# Nanobody variants against an ArsR family regulator

The starting design was a 120-residue nanobody that sat across a helix-loop-helix patch of an ArsR family DNA-binding transcriptional regulator from Actinomycetes. All structures and binding outcomes described here were computed, not measured.

Target: MTQHTATRDTAPGAPGPEASGAARCPADGTVPGQDGQDGQEVAELSPAVHAFLKALASPARQRVMLLFARGAELTVGQVAEATGLAQPRASEQLAELRRGGILTSRKDGKTVLHRADKRASAAALAELQAYLQHCC

Starting nanobody: EVQLVESGGGLVQPGGSLTLSCAASGSTSGFNLMAWYRQAPGKKRELVAGIFRGGTAHYMDSVKGRFTISRDNAKNSVYLQMNSLRAEDTAVYYCAALSFDSSGRGVWYWGQGTLVTVSS

The two are predicted to dock like this:
């Protein structure tokens, strides 16, 4: 059975449990956890995964993501310059990527630097995989 | 020290074509992004086209279908093929490149620019 644990820690980098092998929808109508359910292991995507998918669903944000390869750290101004976006629009795109767990930020003096959040992204992918394995 | 050197600018008639070239010199392992910007008289500098290390390109709307950006990673060079040129394409064109320092922070490099004039 897949090991499905959603960590409710919203801090970047919190590890999630490993998703285990392929889950299939039960052929006989048996639904895991249907009887006496205390847990929420049935099949709704968490808010974290919803935000992750929403952030990925934009070609413009996908272009922004390419800037953050190999541990790159960029300011909003550098992202705006690289993409041709006005700075408020670049800030909005970066905020959506942070909400989706794709980027994180840190202060360095007066400067805010963005970088890829590999741990949060990996956790969201693992949760999505577990979800899909339960339903098909 | 990284230096970017542009070439290929000049005077061309409307409907004509030019190819801009930019070569990076100095010690570098390559760039995450190479790009062309332009600045027309009285206007702000604007991104024309960019190309990532993996070959993904993006363009400003007014040049899509007319301009093609390409790069040669082995030569640390970027090119802009400009076709169907219009008077509004008249500008100084700047090569730019984004690399990262040892801490992973972005560093932009800029060329000195090459003038493109489209005039009948």
């Amino acid at each position: 059975m897949t090991q499905h644990t959603a960590t409710r820690d919203t801090a970047p980098g919190a590890p999630g449990p490993e998703a285990s092998g392929a889950a299939r929808c039960p052929a006989d109508g048996t639904v895991p956890g249907q009887d006496g359910q205390d847990g929420q292991e049935v099949a709704e995507l968490s808010p974290a995964v919803h935000a992750f998918l929403k952030a990925l669903a934009s070609p413009a944000r996908q272009r922004v993501m390419l800037l953050f390869a190999r541990g790159a750290e960029l300011t909003v101004g550098q992202v705006a310059e690289a993409t041709g976006l006005a700075q408020p629009r670049a800030s909005e795109q970066l905020a959506e990527l942070r909400r989706g767990g794709i980027l994180t930020s840190r202060k360095d003096g007066k400067t805010v630097l963005h970088r890829a959040d590999k741990r949060a992204s990996a956790a969201a992918l693992a949760e999505l995989q577990a979800y899909l394995q339960h339903c098909c | 020290e990284v230096q970017l050197v542009e070439s290929g600018g000049g005077l061309v008639q409307p409907g004509g074509s030019l190819t801009l070239s930019c070569a990076a010199s100095g010690s570098t392992s390559g760039f995450n992004l190479m790009a062309w910007y332009r600045q027309a008289p009285g206007k702000k500098r604007e991104l024309v086209a960019g190309i990532f290390r993996g070959g993904t390109a993006h363009y400003m709307d007014s040049v899509k279908g007319r301009f093609t950006i390409s790069r040669d990673n082995a030569k640390n060079s970027v090119y802009l093929q400009m076709n169907s040129l219009r008077a509004e394409d008249t500008a100084v064109y700047y090569c730019a490149a984004l690399s990262f320092d040892s801490s992973g922070r972005g560093v932009w490099y800029w060329g000195q620019g090459t003038l493109v004039t489209v005039s009948s």

Numbering runs sequentially along each chain, without an antibody scheme. CDR1 and CDR2 met the target helix carrying Arg63, Leu66 and Leu67, while framework residues Tyr37, Leu47 and Trp110 lay against target Glu81, Thr83 and Gly84. CDR3 followed the target's Ala72–Leu74 loop and reached its strands at Asp108 and Leu113. Each variant was made from the template, the best design up to that point, and all replacements were in the nanobody.

1. The first variant combined N32Y, L98T and V107M. Asn32 had hydrogen-bonded to the backbone of target Leu66 and Leu67, while Leu98 lay against target Leu74 and Val107 grazed target Gln78. Predicted binding was reduced. No reliable pose emerged, but tyrosine may have been too large to reproduce the asparagine's bonds.

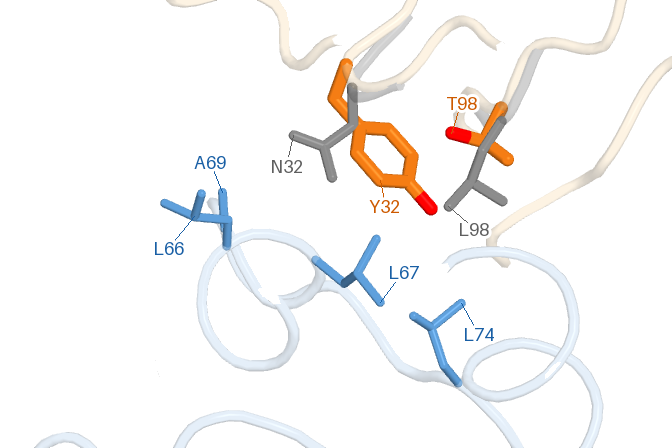
N32Y and L98T overlaid on the template pose near target Leu66, Leu67 and Leu74, with old side chains gray, new ones orange and target residues blue. Throughout, dashed lines are the polar contacts of just the one model drawn; the text follows the consensus of the predictions, so the two can differ.

2. S103L and G106K changed CDR3, where Ser103 had brushed target Glu73 and the Gly106 backbone had bonded to target Glu73 and Gln78. The predicted effect was negative. The binding geometry became uncertain; possibly a charged lysine was a poor neighbour for target Leu74.

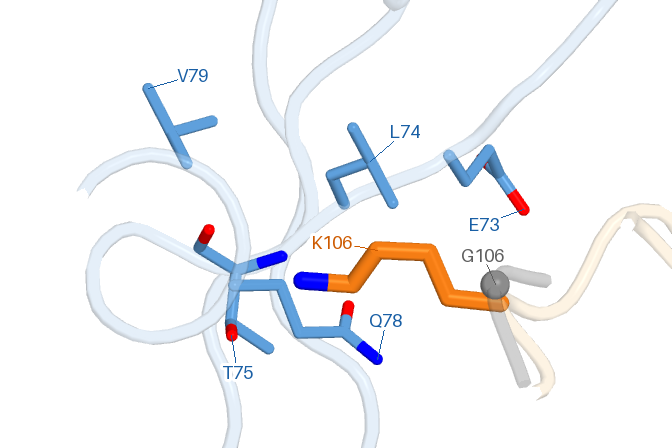
G106K overlaid on the template pose near target Glu73, Leu74 and Gln78.

3. F52V, R105H and G106V came next. Phe52 had covered target Leu66 and Leu67, Arg105 had formed a salt bridge with target Asp108, and Gly106 had supplied backbone bonds. The set was predicted to diminish binding. Valine at 52 would probably cover less of the leucine patch, though no dependable pose supported this.

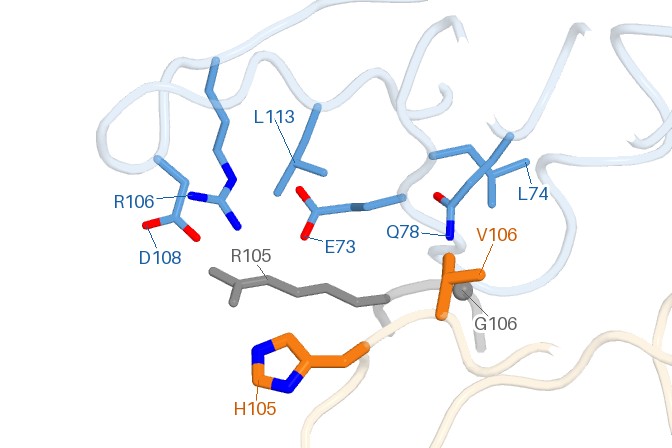
G106V and R105H overlaid on the template pose near target Glu73, Gln78 and Asp108.

4. L98V, F100V and R105Y replaced side chains that had rested on target Leu74, Ala72 and Leu113, respectively. The modelled interface deteriorated, and the nanobody could not be placed with confidence. Shortening two hydrophobic residues together may have loosened CDR3 from the target loop.

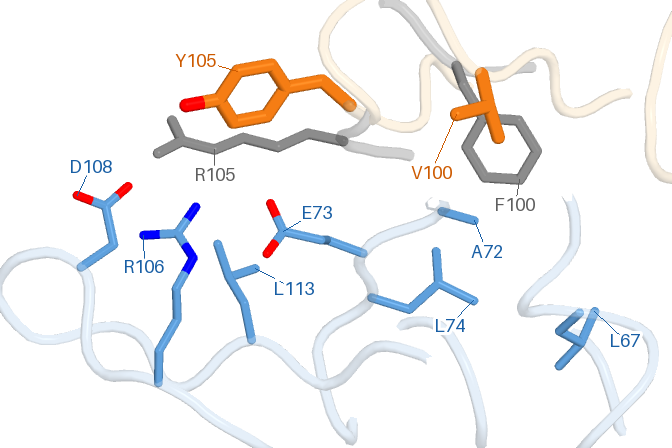
R105Y and F100V overlaid on the template pose near target Ala72, Asp108 and Leu113.

5. L33R was paired with R53H. Leu33 had touched target Ala82, and Arg53 had stood near the like charge of target Arg70. Predicted binding was reduced, with no clear pose. Putting a charge against alanine's methyl group may have outweighed any relief of repulsion.

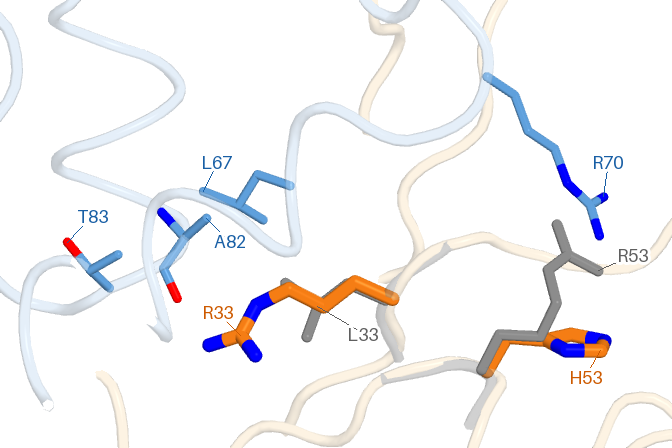
L33R and R53H overlaid on the template pose near target Arg70 and Ala82.

6. F100Y, V107T and W108F all lay in CDR3. Phe100 had contacted target Ala72, Val107 had grazed target Gln78, and Trp108 had covered target Glu81 and Ala82. The variant was predicted to boost binding greatly and became the template. Tyr100 kept the alanine contact, packed against target Arg70 and hydrogen-bonded to the backbone of target Ala69. Phe108 added packing against target Gln78, while Thr107 stayed marginal. The added tyrosine hydroxyl and the smaller ring at 108 plausibly both helped, but their shares could not be separated.

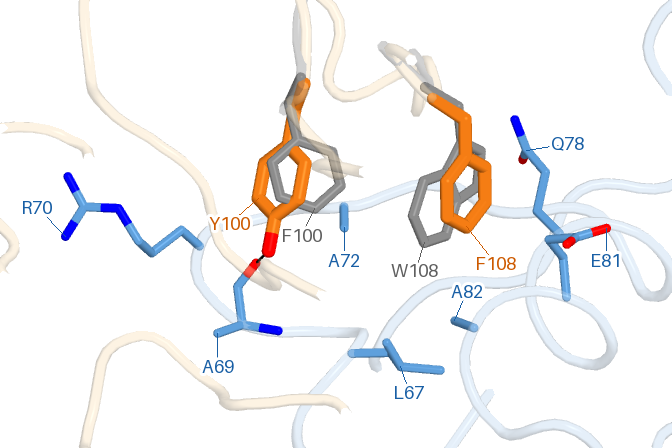
F100Y and W108F with target Ala69, Arg70, Ala72, Gln78, Glu81 and Ala82.

7. H58Y and G106L followed. His58 in CDR2 had leaned on target Arg63 and bonded to the backbone of target Ala82, and the Gly106 backbone had bonded to target Gln78. The modelled interface improved, and both replacements were carried forward. Tyr58 made the same contacts as histidine, perhaps with a better fit against the arginine. Leu106 kept the backbone bond and reached target Ala72 and Leu74. However, Tyr100 lost its packing against target Ala72, and Gly104 its backbone bond to target Glu73, so CDR3 had traded contacts.

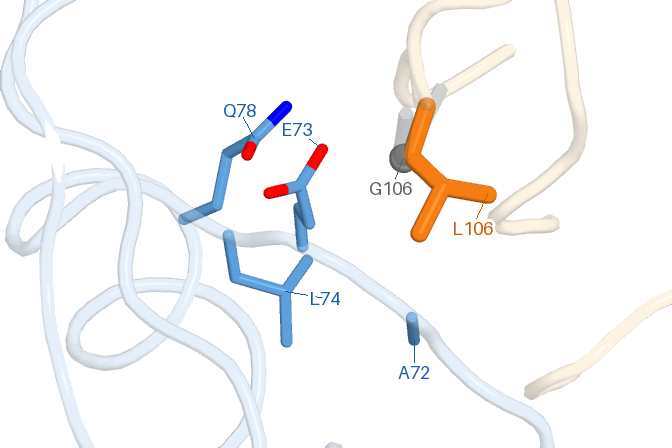
G106L with target Ala72, Glu73, Leu74 and Gln78.

8. Y58H and R105K altered the tyrosine beside target Arg63 and Ala82 and the arginine bridging to target Asp108. The predicted effect was strongly negative, and no trustworthy pose remained. This was consistent with a preference for tyrosine at 58, although the lysine could equally have been responsible.

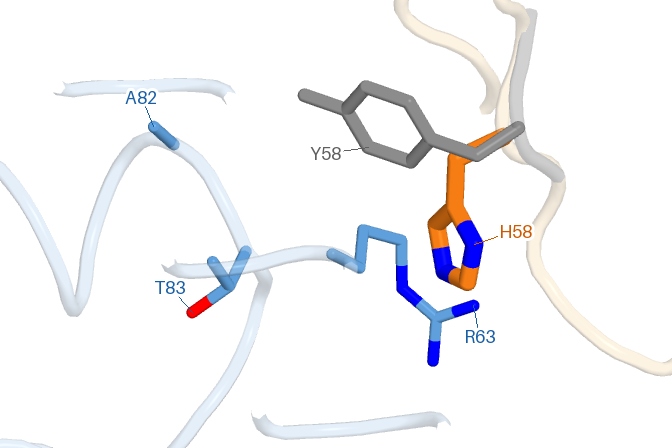
Y58H overlaid on the template pose near target Arg63, Ala82 and Thr83.

9. R53Q, Y100W and F108W were tried together. Arg53 had lain against target Arg70, Tyr100 had skimmed target Arg70–Ala72, and Phe108 had covered target Gln78, Glu81 and Ala82. Predicted binding was sharply reduced. The new contacts were uncertain, but two bulky indoles may have crowded CDR3.

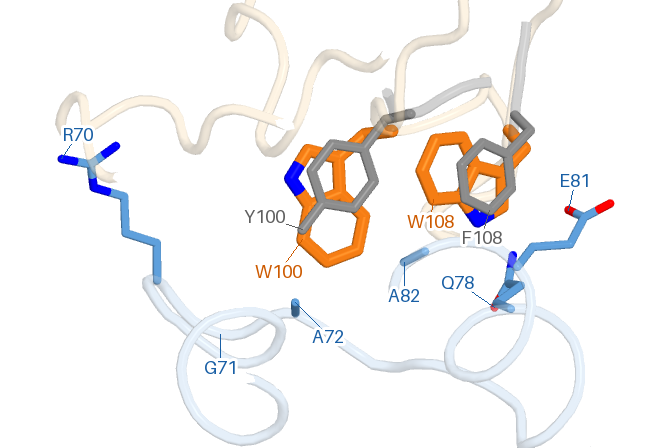
F108W and Y100W with target Arg70, Ala72, Gln78 and Glu81.

10. R105P and L106A replaced the arginine contacting target Asp108 and Leu113 and the leucine contacting target Ala72 and Leu74. Predicted binding was essentially unchanged, and the template was retained. Pro105 lost the salt bridge but still met target Leu113. Ala106 kept its contacts with target Leu74 and Gln78 and added a backbone bond to target Glu73. Elsewhere, Asn32 regained its bonds to the target backbone, Tyr100 took over from Arg53 in packing against target Arg70, and Leu98 left target Leu74. The salt bridge thus seemed dispensable here, perhaps because other contacts compensated.

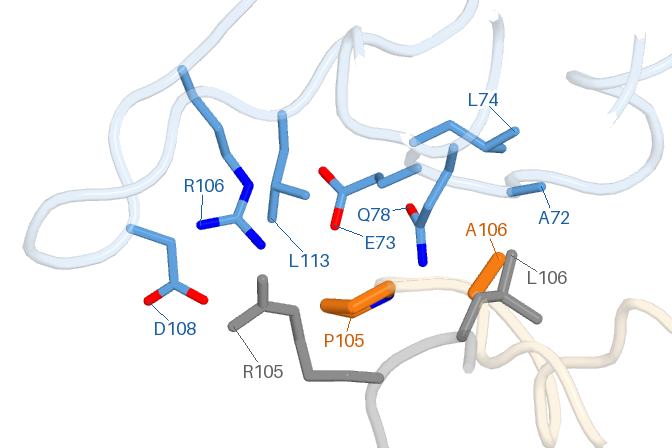
L106A and R105P with target Glu73, Leu74, Asp108 and Leu113.

11. L33W, R53Q and L106V changed residues that had touched target Ala82, Arg70 and the Ala72–Leu74 loop, respectively. The modelled interface deteriorated severely, leaving no credible pose. Tryptophan may have been too large for the space beside target Ala82, and a beta-branched valine may have strained CDR3.

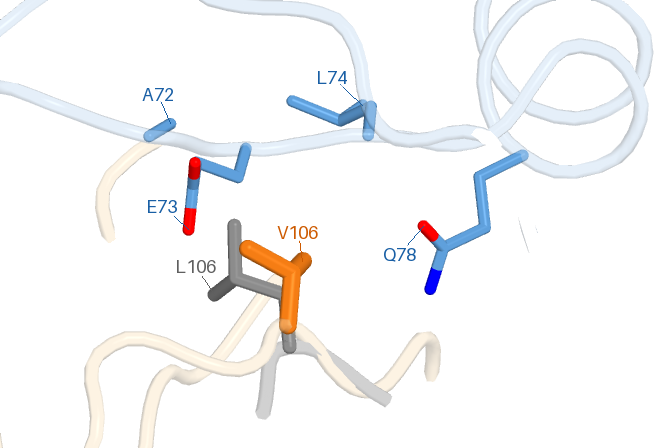
L106V with target Ala72, Glu73, Leu74 and Gln78.

12. L106W and F108Q replaced the leucine on target Ala72 and Leu74 and the ring on target Gln78, Glu81 and Ala82. The pair was predicted to diminish binding greatly. Placement was unreliable, but polar glutamine probably could not supply the ring's flat packing surface, and tryptophan may have overfilled its site.

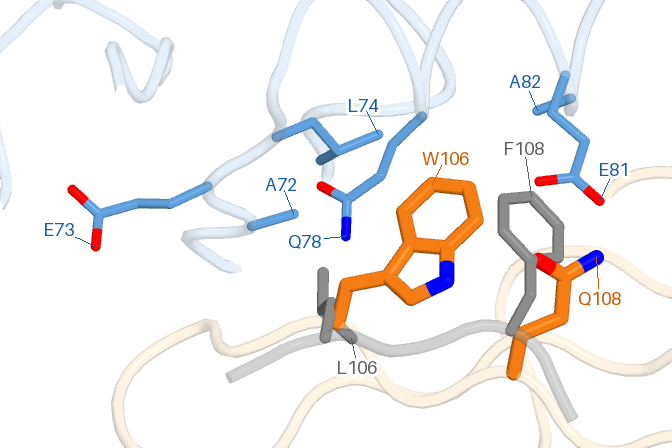
L106W and F108Q with target Ala72, Leu74, Gln78, Glu81 and Ala82.

13. G54D came with Y100F. Gly54 had made no steady contact, and Tyr100 had only brushed target Arg70–Ala72. Predicted binding was greatly reduced, with no settled pose. Those light contacts did not explain the result; the tyrosine hydroxyl or glycine's backbone freedom in CDR2 may have mattered.

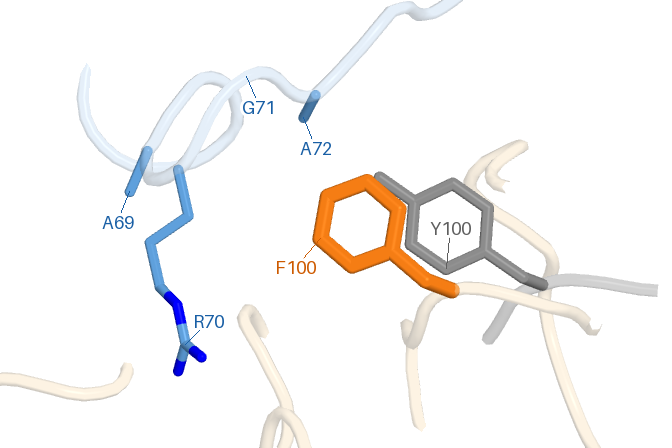
Y100F with target Ala69, Arg70, Gly71 and Ala72.

14. S29D, R105K and L106G involved a CDR1 serine without steady contacts, the arginine paired with target Asp108, and the leucine on target Ala72 and Leu74. The predicted effect was strongly negative. An uncertain pose left the cause open, although lysine at 105 was a feature shared with variant 8.

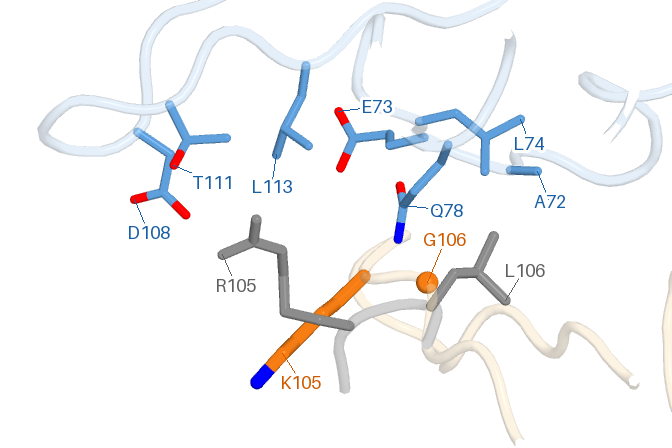
L106G and R105K overlaid on the template pose near target Leu74, Asp108 and Leu113.

15. L33Y and R53K replaced the neighbours of target Ala82 and Arg70. The modelled interface deteriorated badly, and its geometry could not be trusted. Like arginine and tryptophan before it, tyrosine may have been too large at 33, but each had come with a replacement at 53.

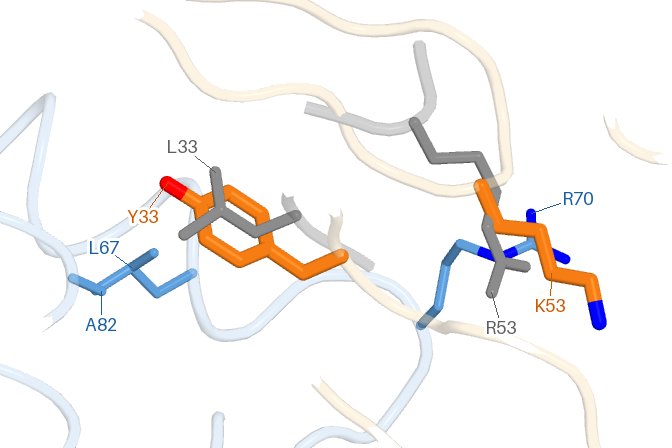
L33Y and R53K with target Leu67, Arg70 and Ala82.

16. R53L and F108W changed the arginine against target Arg70 and the phenylalanine against target Gln78, Glu81 and Ala82. Predicted binding was much reduced, without a dependable pose. Removing a like charge again brought no evident benefit, and the target helix may have suited the smaller ring.

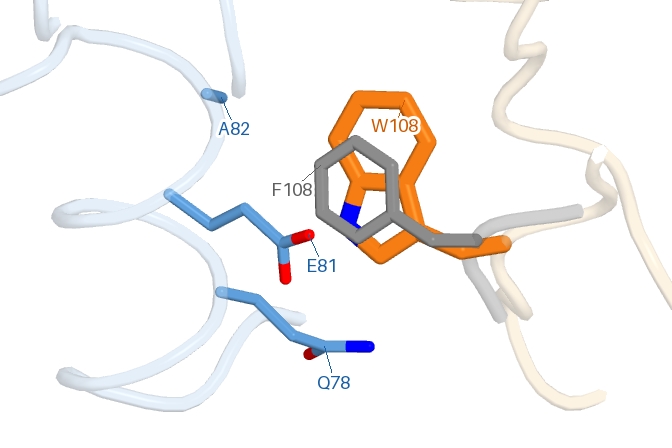
F108W with target Gln78, Glu81 and Ala82.

17. R53K and R105G replaced two arginines, one beside target Arg70 and the other on target Asp108 and Leu113. This was predicted to diminish binding severely. No reliable pose emerged, but glycine would presumably forfeit the packing that proline had kept, and lysine lacks arginine's flat guanidinium group.

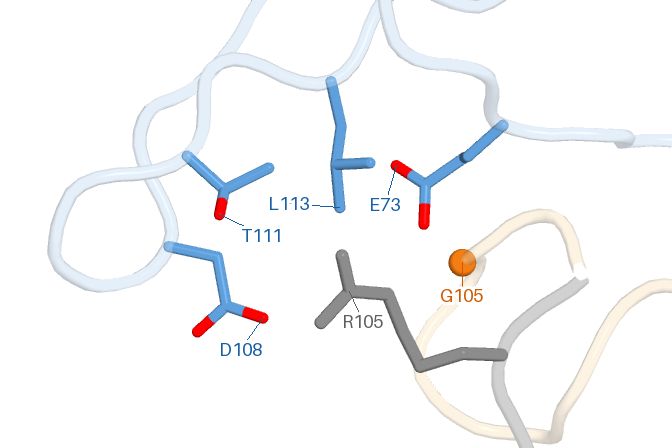
R105G overlaid on the template pose near target Asp108, Thr111 and Leu113.

18. F31I was combined with L106G. Phe31 in CDR1 had made no steady contact, while Leu106 had rested on target Ala72 and Leu74. Predicted binding was improved, and the variant became the template. Ile31 only grazed target Arg70, and Gly106 kept just the backbone bond to target Gln78. Asn32 now bonded to the backbone of target Leu66, and Tyr100 bonded to that of target Leu67 while regaining target Ala72. Arg53 and Leu98 lost their packing against target Arg70 and Leu74. The benefit probably came from the loops resettling, and neither replacement could be credited alone.

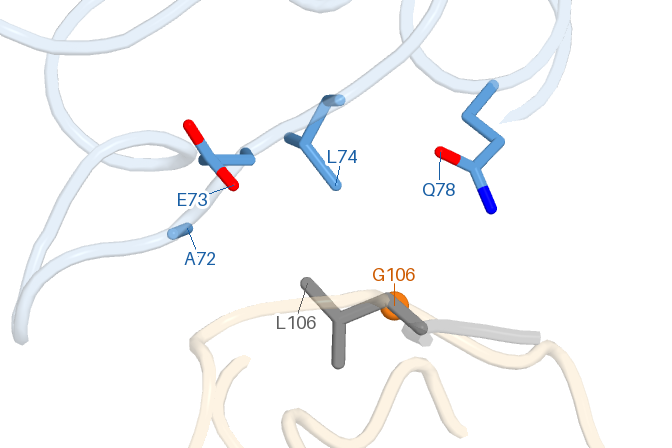
L106G with target Ala72, Glu73, Leu74 and Gln78.

Variant 18 was the best design overall, with a confidently modelled interface and predicted binding far better than at the start. It carried F31I, H58Y, F100Y, V107T and W108F, with position 106 back at glycine.

Final nanobody: EVQLVESGGGLVQPGGSLTLSCAASGSTSGINLMAWYRQAPGKKRELVAGIFRGGTAYYMDSVKGRFTISRDNAKNSVYLQMNSLRAEDTAVYYCAALSYDSSGRGTFYWGQGTLVTVSS

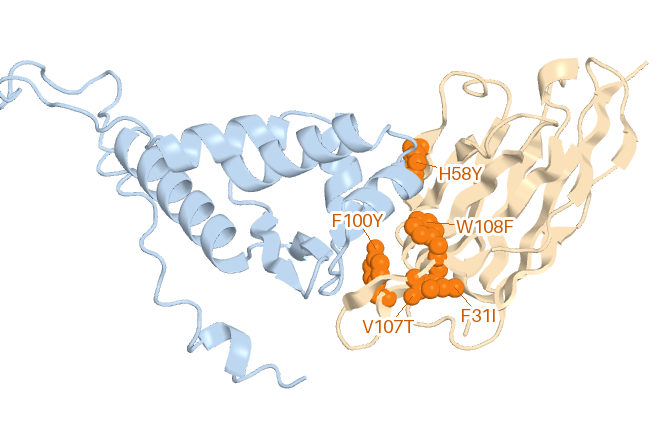
The whole final complex, with the target pale blue, the nanobody pale orange and side chains that differ from the start as orange spheres.

Against this target, the predictions favored aromatic packing on the helices together with hydrogen bonds to exposed backbone. The binder's Phe52 covered target Leu66 and Leu67, Tyr58 met target Arg63 and Ala82, and Phe108 lay across target Gln78, Glu81 and Ala82, supported by framework Tyr37, Leu47 and Trp110. The binder's Asn32 and Tyr100 supplied polar groups for the backbone of target Leu66 and Leu67.

Binder position 106 accepted glycine, alanine or leucine, each keeping the backbone bond to target Gln78. At binder position 105, arginine and proline both reached target Leu113, though proline was tried only alongside Ala106. The predictions also favored keeping the binder's Leu33 and Arg53, despite the like charge near the latter. They disfavored binders with larger residues at 33, lysine or glycine at 105, lysine, valine or tryptophan at 106, or the tested substitutes for Tyr100 and Phe108. Because every variant combined replacements, these preferences remained inferences.